# Nanobody recognition of a THUMP domain

The target is the THUMP domain of the probable tRNA sulfurtransferase from Sulfurisphaera tokodaii.

Target sequence: KGDFSKLSKVFGIASFSPADVISFSKLQDIVDFVKNKYAEKVKGKKFAIRVRRVGKHNFTSLDAAKVIGSSLYPYSSGVDLENPEIEIHVDIRQDYAYVYDKV

Starting nanobody binder, numbered sequentially along the chain: EVQLVESGGGLVKPGGSLRLSCAASGRSLSSLTTAWFRQAPGKEREFVSAILKSGTTLYADSVKGRFTISRDNAKNSLYLQMNSLRAEDTAVYYCAAYTGRYSITSSSSVSYWGQGTLVTVSS

The two are predicted to dock like this:
């Protein structure tokens, strides 16, 4: 899991966006950030949320995927887990998370 | 509300070391996420390292293993120990502090900046 933010900033990799690293104290902090970043990007598109989680939290990866997905669903054309037009990744650690996407 | 003053920059040969300091006033650094960014000539300001309120440390891949961020709450100061310096580390280094919701690696998320301290790594 290299430094996605460095790769994205320098090279503008066509299939991956720059990774954002955010700190959080509760799941809603992550949800708010992802909604703010992606509401426009999912407009008219099918999307998927991929969550990976390491650490001790009062929520599961499934909880996170469901809540994040629900926040974006109204802006989108729906969820497609197999062939999304935009794939949003949220890699959650103890108190910070990586957020990036693949188009 | 928060003032940040960097020091410790200078000229150093490749392979050398420097320790940057950032003195903070106005708020306790223990209540903030803080970071170092750097800007080489003609480049955008880029993330170097952060220390979260919790004490968790983060590093850009380019400096991992060579740089160490630390915080001294008694002195309300942030430090960056830079070892094994390379020419590509040449830049103005900035102390940064965040409030509110933010992306740690995004310079646009920073709430308070210091004035910067120049590090030149050259033979």
């Amino acid at each position: 899991k290299g430094d996605f933010s460095k790769l994205s900033k320098v090279f503008g990799i066509a299939s991956f966006s720059p990774a954002d690293v955010i700190s959080f104290s509760k799941l809603q902090d992550i949800v708010d950030f992802v909604k703010n970043k992606y509401a426009e990007k999912v407009k008219g598109k099918k999307f998927a949320i991929r969550v990976r989680r390491v650490g001790k939290h009062n929520f599961t990866s499934l909880d996170a995927a469901k809540v994040i997905g629900s926040s974006l669903y109204p802006y989108s054309s729906g969820v497609d887990l197999e062939n999304p037009e935009i794939e949003i990744h949220v890699d959650i650690r103890q108190d910070y998370a990586y957020v990036y996407d693949k188009v | 509300e928060v003032q940040l003053v960097e020091s410790g920059g200078g000229l150093v040969k490749p392979g050398g070391s420097l320790r940057l300091s950032c003195a903070a006033s106005g708020r306790s650094l223990s209540s903030l996420t803080t970071a170092w960014f750097r800007q080489a000539p003609g480049k955008e300001r880029e993330f170097v390292s952060a220390i979260l309120k919790s004490g968790t440390t983060l590093y850009a891949d380019s400096v991992k293993g060579r740089f160490t961020i630390s915080r001294d709450n008694a002195k309300n100061s942030l430090y960056l120990q830079m070892n094994s310096l390379r020419a590509e580390d040449t830049a103005v280094y900035y102390c940064a502090a965040y409030t509110g919701r933010y992306s740690i690696t995004s310079s646009s998320s920073v709430s308070y900046w210091g004035q910067g301290t120049l590090v030149t790594v050259s033979s």

All structures and effects on binding described here are computational predictions, not measurements.

## 1. L52M+T56S+T99S+S103N

In the binder's CDR2, Leu52 rests against target Ser23, Asp95 and Tyr96, while Thr56 hydrogen-bonds to that aspartate and touches the tyrosine. In CDR3, Thr99 has no steady partner, whereas Ser103 hydrogen-bonds to target Asp20 and the Val21 backbone and lies against Phe33.

The variant is predicted to bind more weakly than the starting design, which remains the baseline. It cannot be placed reliably on the target, and no single change can be blamed.

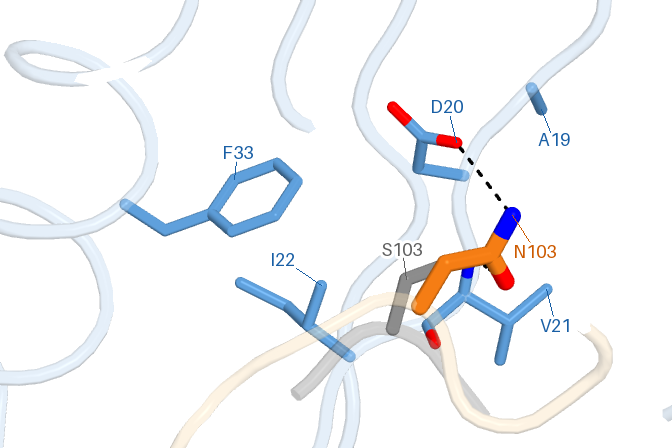
S103N near target Asp20, Val21 and Phe33, with the old side chain gray, the new one orange and target residues blue. Throughout, dashed lines are the polar contacts of just the one model drawn; some don't hold up in repeat predictions, and the text doesn't count them.

## 2. L58F+I104T

Binder Leu58, in CDR2, touches target Tyr96. In CDR3, Ile104 forms a backbone-to-backbone hydrogen bond with target Val21 and lies along Val21, Ile22 and Ser23.

Together the changes are predicted to impair binding, and the binding geometry becomes uncertain. Threonine offers less nonpolar surface and phenylalanine needs more room, so either could contribute.

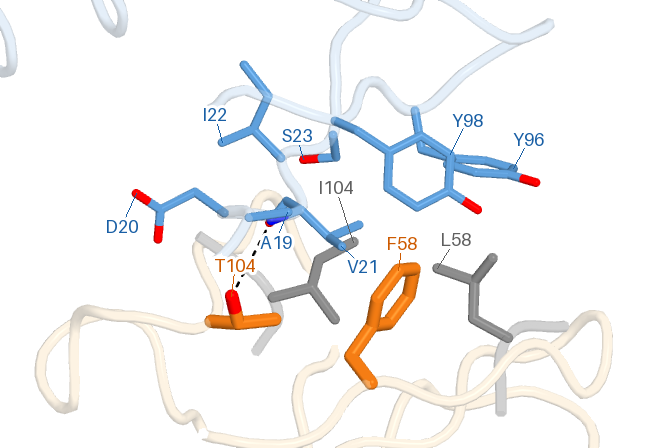
I104T and L58F beside target Val21, Ile22, Ser23 and Tyr96.

## 3. L52M+S103N

This pair from the first variant alters binder Leu52, which meets target Ser23, Asp95 and Tyr96, and binder Ser103, which bonds to target Asp20 and Val21.

By the score, the variant is inferior. No dependable arrangement emerges to explain why, but the penalty evidently arises even with binder Thr56 and Thr99 intact.

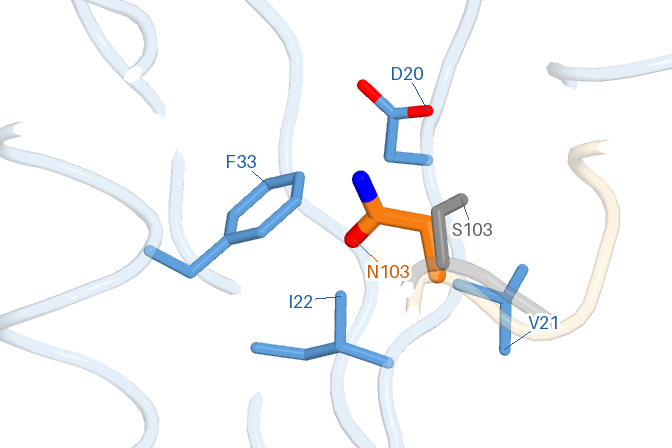
S103N near target Asp20, Val21 and Phe33, with the variant overlaid on the baseline pose.

## 4. I104Y+T105I

Binder Ile104 and Thr105 both contact Val21 in a target strand, the isoleucine also pairing with its backbone.

Replacing them is predicted to destabilize the complex. The new contacts cannot be assigned with confidence. Larger side chains may hinder the close approach that backbone pairing requires.

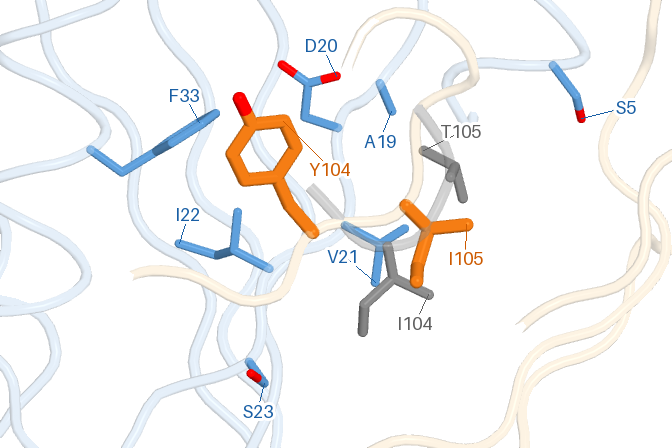
I104Y and T105I beside the target segment from Ala19 to Ser23.

## 5. L52T+T56R+L58T+R101S

Binder Leu52, Thr56 and Leu58 gather around target Tyr96, and Arg101 in CDR3 forms salt bridges with target Asp29 and Asp32.

Weaker binding is predicted, with no trustworthy placement of the nanobody. The changes remove both hydrophobic bulk from CDR2 and the charge facing the acidic pair, and these possible costs cannot be separated.

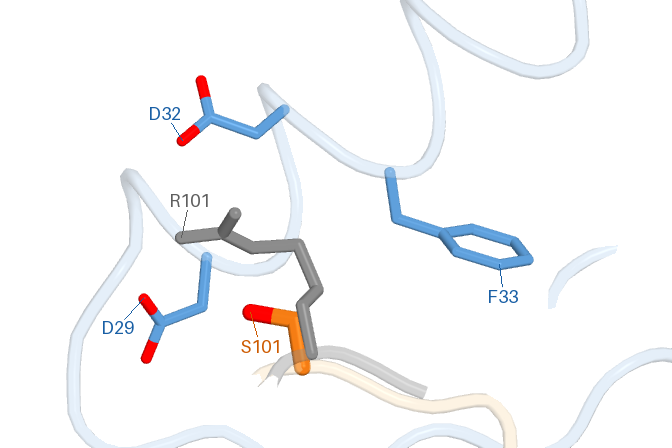
R101S near target Asp29, Asp32 and Phe33, with the variant superimposed on the baseline pose.

## 6. S103N

The small hydroxyl side chain of binder Ser103 sits against target Asp20 and Phe33, and the residue bonds to the aspartate and the target's Val21 backbone.

This change alone is predicted to impair binding and leaves the docking unresolved. Asparagine can also form hydrogen bonds, but its longer amide may fit poorly with the rest of this baseline. It could have contributed to the outcomes of variants 1 and 3.

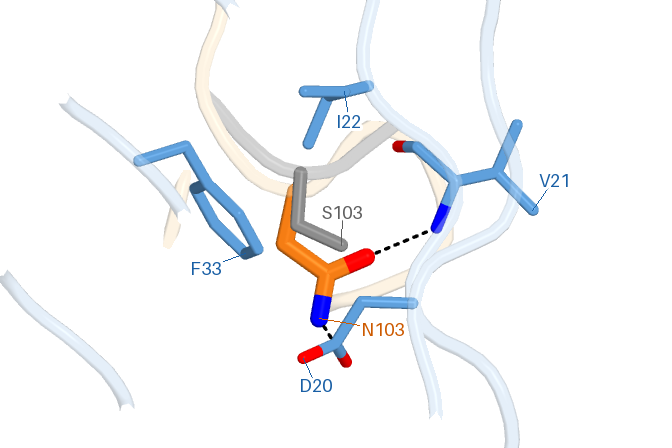
S103N among target Asp20, Val21, Ile22 and Phe33.

## 7. L52Y+L58V

Both binder leucines touch target Tyr96, and the one at position 52 also reaches target Ser23 and Asp95.

The variant is inferior by the score, so the starting design stays as the baseline. Without a credible model of the complex, it is unclear whether the bulkier tyrosine or the shorter valine is responsible.

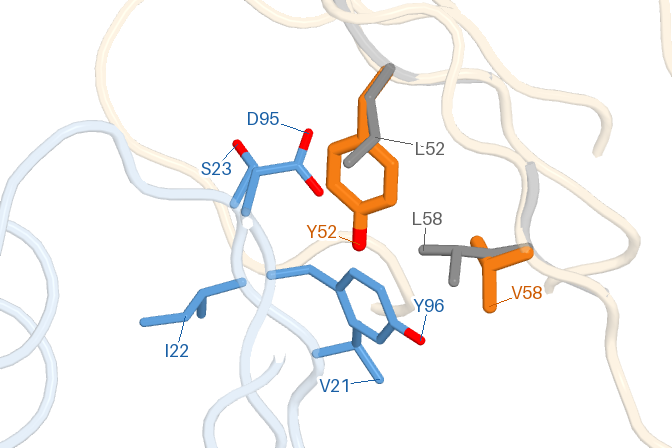
L52Y and L58V near target Ser23, Asp95 and Tyr96, with the variant overlaid on the baseline pose.

## 8. R101H+Y102R

Binder Arg101 pairs with the charges of target Asp29 and Asp32, while its neighbor Tyr102 only grazes target Val21 and Ile22.

The pair is predicted to improve binding, and this variant becomes the baseline. Binder His101 nestles against target Ser23, Phe24 and Asp29, hydrogen-bonding to the aspartate and to the serine's side chain and backbone. Binder Arg102 remains peripheral, and Ser103 loses its bond to the target's Val21 backbone. A compact polar ring may suit this site better than flexible salt bridges, although the histidine's contribution is not isolated.

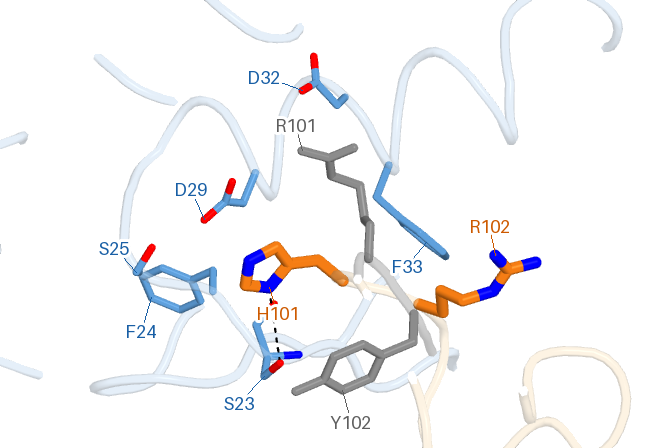
R101H and Y102R with target Ser23, Phe24, Asp29 and Asp32.

## 9. L58I+H101F+R102N+T105V

Binder His101 bonds to target Ser23 and Asp29, and the adjacent Arg102 makes little contact. Binder Leu58 and Thr105 touch target Tyr96 and Val21, respectively.

Predicted binding is essentially unchanged, and the baseline is kept. Binder Phe101 and Asn102 only brush the target, while Ile58 still meets target Tyr96 and binder Val105 reaches target Lys1 and Val21. Binder Ser103 regains its bond to target Val21, but binder Ile104 leaves target Ile22. Gains elsewhere may offset the lost histidine bonds.

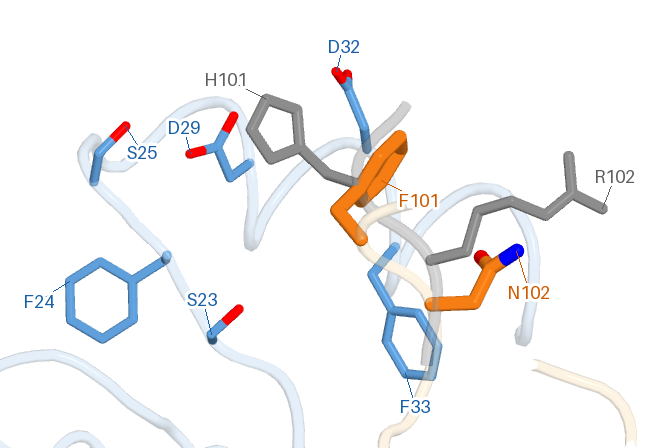
H101F and R102N near target Ser23, Asp29 and Phe33.

## 10. H101P

Binder His101 lies against target Ser23, Phe24 and Asp29, bonding to the serine and aspartate.

With proline here, the nanobody is predicted to bind more weakly. The new residue retains only packing against target Asp29. Proline cannot donate a hydrogen bond and restricts the backbone, either of which could explain the loss.

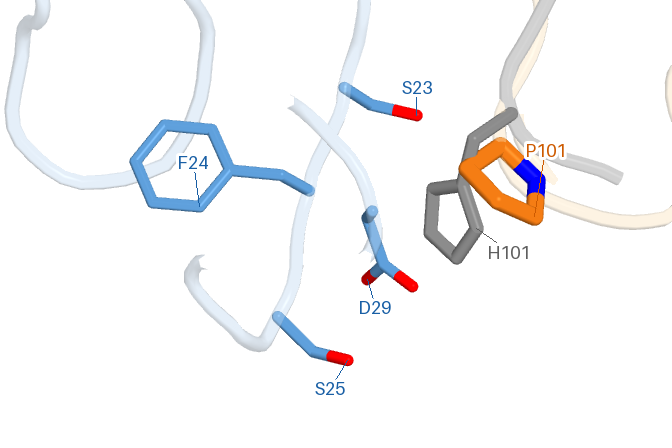
H101P beside target Ser23, Phe24, Ser25 and Asp29.

## 11. L52E+S54H+S103L+I104V

In CDR2, Leu52 contacts target Ser23 and Tyr96, and binder Ser54 bonds to target Asp95. In CDR3, Ser103 and Ile104 bond to target Asp20 and Val21, respectively.

These changes are predicted to destabilize the complex severely, and no reliable binding mode is found. Plausibly, glutamate brings unwelcome charge near target Asp95 while leucine deprives target Asp20 of a polar partner, though the other changes may also matter.

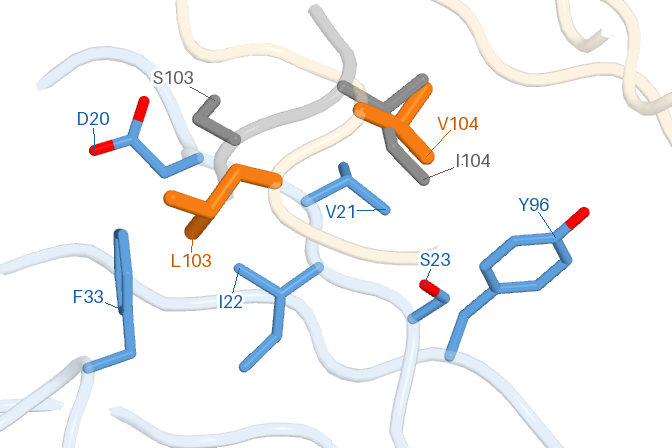
S103L and I104V with target Asp20, Val21, Ile22 and Phe33.

## 12. H101W

The imidazole of binder His101 occupies a largely polar site formed by target Ser23, Phe24 and Asp29.

Tryptophan is inferior by the score. It lies against target Asp32 and Phe33 instead and makes none of the histidine's hydrogen bonds, suggesting that the larger ring does not fit the original site.

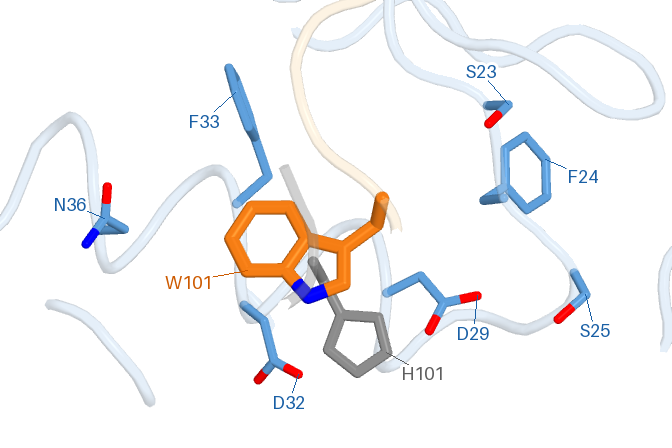
H101W among target Ser23, Asp29, Asp32 and Phe33.

## 13. L52F+T56D+S103N+T105R

Binder Leu52 touches target Ser23 and Tyr96, and binder Thr56 bonds to target Asp95 beside the same tyrosine. In CDR3, Ser103 engages target Asp20 and Phe33, while binder Thr105 rests on target Val21.

The variant is predicted to bind more tightly, and all four changes enter the baseline. Binder Phe52 keeps the leucine's partners. Binder Asn103 bonds to target Asp20 and the Val21 backbone, and binder Arg105 adds a bond to the target's Ala19 backbone. Binder Asp56 still touches target Tyr96 but places like charge near Asp95.

Elsewhere, the binder's Ser54 backbone gains a bond to target Asp95, binder Leu58 shifts from target Tyr96 to Val21, and binder Ile104 loses contact with target Ile22. The added backbone bonds and aromatic surface may outweigh the repulsion. S103N was unfavorable alone, so its effect either depends on context or is compensated here.

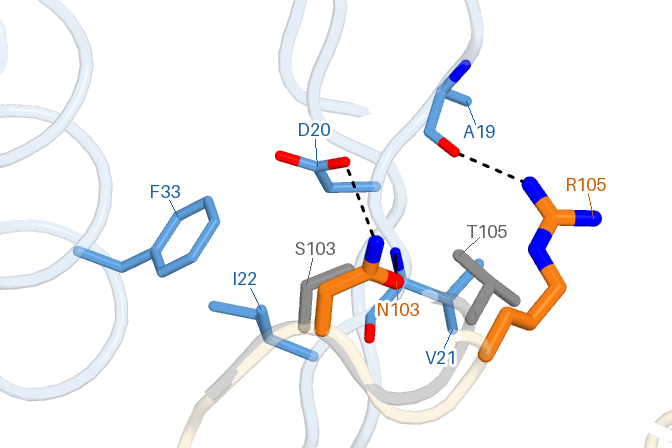
S103N and T105R alongside target Ala19, Asp20 and Val21.

## 14. F52V

The ring of binder Phe52 spans target Ser23 and Tyr96.

Shortening it to valine is predicted to impair binding. Val52 touches target Asp95 and Tyr96 but not Ser23. Binder His101 trades its bond to the target's Ser23 backbone for one to Ser25, and binder Arg105 releases target Ala19. Binder Arg102 gains a backbone bond to target Ser23 and the like-charge contact of binder Asp56 disappears, apparently without making up the loss. The ring may therefore help position both loops.

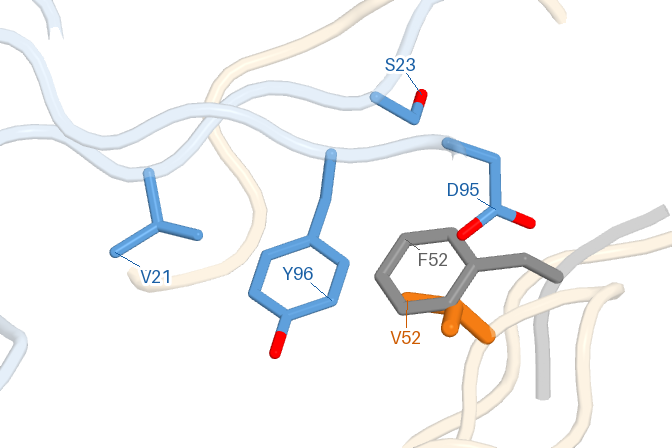
F52V near target Val21, Ser23, Asp95 and Tyr96.

## 15. F52L+D56T+H101R+R105I

Binder Phe52 and Asp56 both lean on target Tyr96. Binder His101 and Arg105 bond to the target backbone at Ser23 and Ala19, respectively.

The variant is far inferior by the score, and its position on the target is uncertain. Three changes restore starting residues around binder Asn103, recalling variant 6, and isoleucine cannot form side-chain hydrogen bonds. Several supports may thus be lost at once.

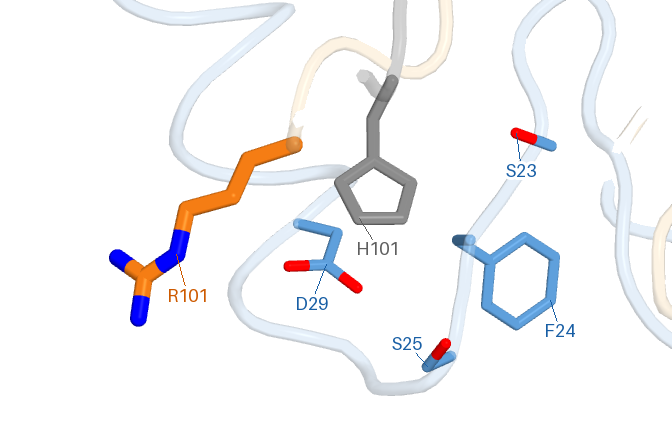
H101R near target Ser23, Phe24 and Asp29, with the variant superimposed on the baseline pose.

## 16. S108G

Binder Ser108 lies late in CDR3 and has no persistent contact with the target.

Glycine is predicted to stabilize the complex and is carried into the baseline. It has no steady partner either, so contacts do not explain the gain. Its greater backbone freedom might help the loop adopt the bound shape.

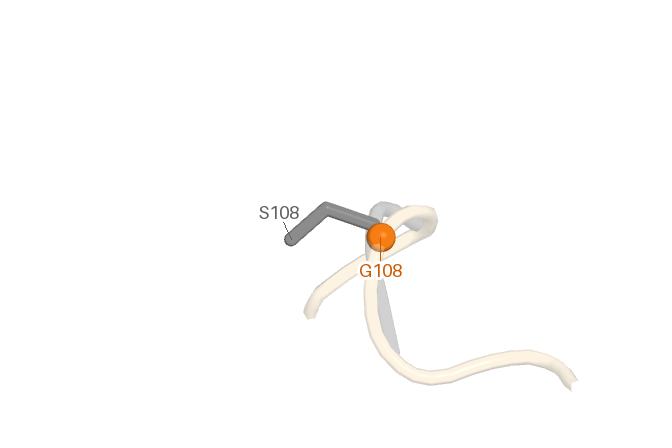
S108G, with no target residue close enough to be drawn.

## 17. L58P+G100E+N103S+R105N

Binder Leu58 touches target Val21, and binder Gly100 skims target Ser23. Binder Asn103 and Arg105 supply hydrogen bonds along target Ala19, Asp20 and Val21.

Much weaker binding is predicted, with no convincing docked structure. Proline could distort CDR2, glutamate adds bulk and charge near an acidic surface, and the shorter residues at binder positions 103 and 105 may loosen the polar network. None of these effects is isolated.

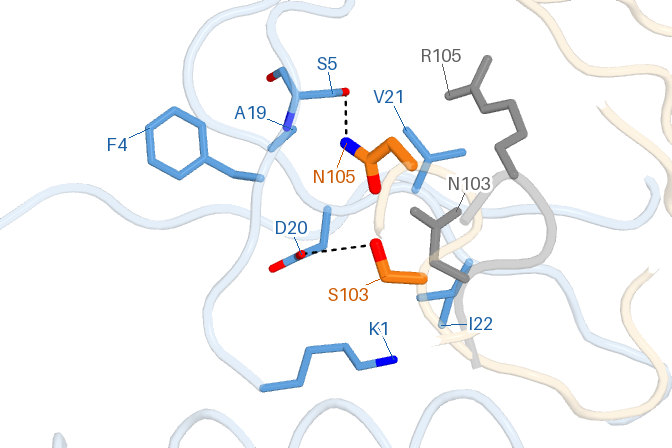
N103S and R105N near target Ala19, Asp20 and Val21.

## 18. F52L

Binder Phe52 again starts in contact with target Ser23 and Tyr96.

Restoring leucine is predicted to impair binding greatly. Like valine, it meets target Asp95 and Tyr96, and binder His101 exchanges the target's Ser23 backbone for Ser25. The binder's Lys53 backbone loses its bond to target Asp95, and binder Leu58 moves from target Val21 back to Tyr96. Leucine did reach target Ser23 in earlier baselines, so the apparent need for a ring may depend on the surrounding changes.

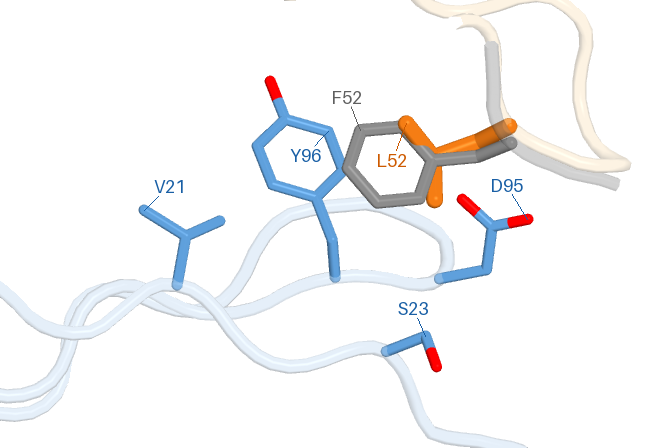
F52L beside target Val21, Ser23, Asp95 and Tyr96.

## 19. H101P

In this baseline, binder His101 bonds to the target's Ser23 backbone and lies against Ser23, Phe24 and Asp29.

The change is predicted to destabilize the complex and is not retained. Proline again touches only target Asp29. The backbones of binder Gly100 and Arg102 gain hydrogen bonds to target Ser23, but these seem not to replace the histidine's fit.

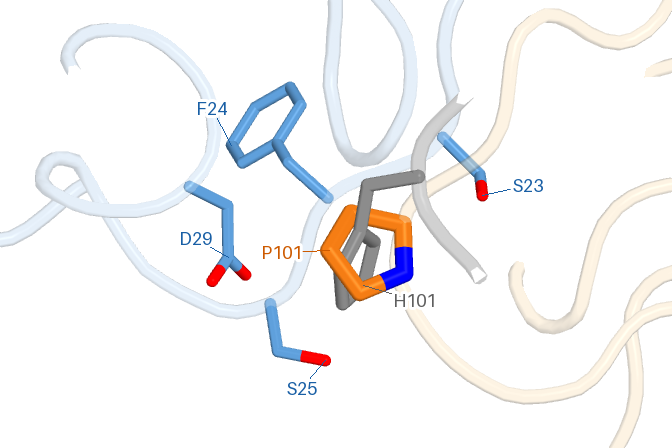
H101P with target Ser23, Phe24, Ser25 and Asp29.

## What the target asks of a binder

The best design overall is variant 16, which carries L52F+T56D+R101H+Y102R+S103N+T105R+S108G. It is predicted to bind far more tightly than the starting nanobody, and its interface is modelled with moderate confidence.

Final sequence: EVQLVESGGGLVKPGGSLRLSCAASGRSLSSLTTAWFRQAPGKEREFVSAIFKSGDTLYADSVKGRFTISRDNAKNSLYLQMNSLRAEDTAVYYCAAYTGHRNIRSSGSVSYWGQGTLVTVSS

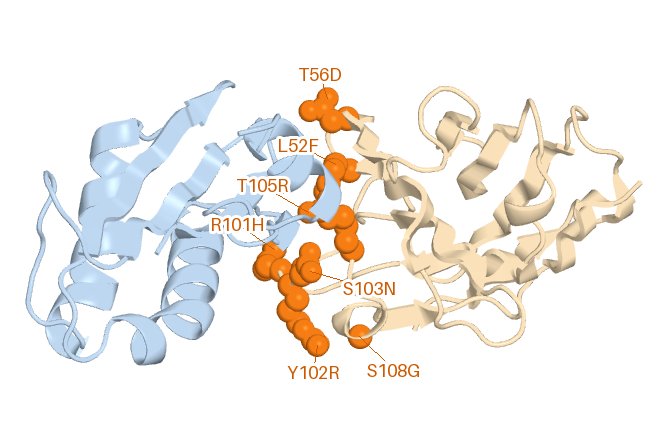
The whole final complex, with the target pale blue, the binder pale orange and side chains that differ from the start as orange spheres.

The predictions favor a CDR3 that follows the target backbone from Ala19 to Ser23. Binder Ile104 supplies backbone pairing and nonpolar contact at target Val21; every variant replacing it fares worse, though always alongside other changes. Binder position 103 suits a small polar partner for target Asp20, with asparagine succeeding only in combination. In that combination, arginine at 105 reaches the backbone of target Ala19. At binder position 101, histidine is preferred to proline or tryptophan, while phenylalanine breaks even in a combined variant. Glycine is favored over serine at 108, away from the contacts.

In CDR2, the predictions favor phenylalanine at 52 against target Ser23 and Tyr96. It is accompanied by hydrogen bonds from binder Lys53 and Ser54 to target Asp95, and by binder Leu58 against target Val21. Binder Asp56 and Arg102 are carried along without evidence of individual benefit.

The clearest changes to avoid are shrinking binder Phe52 to leucine or valine and replacing His101 with proline or tryptophan. Combined changes that strip polar partners from the target's Ala19 to Val21 segment are also disfavored, although the cause there is less certain.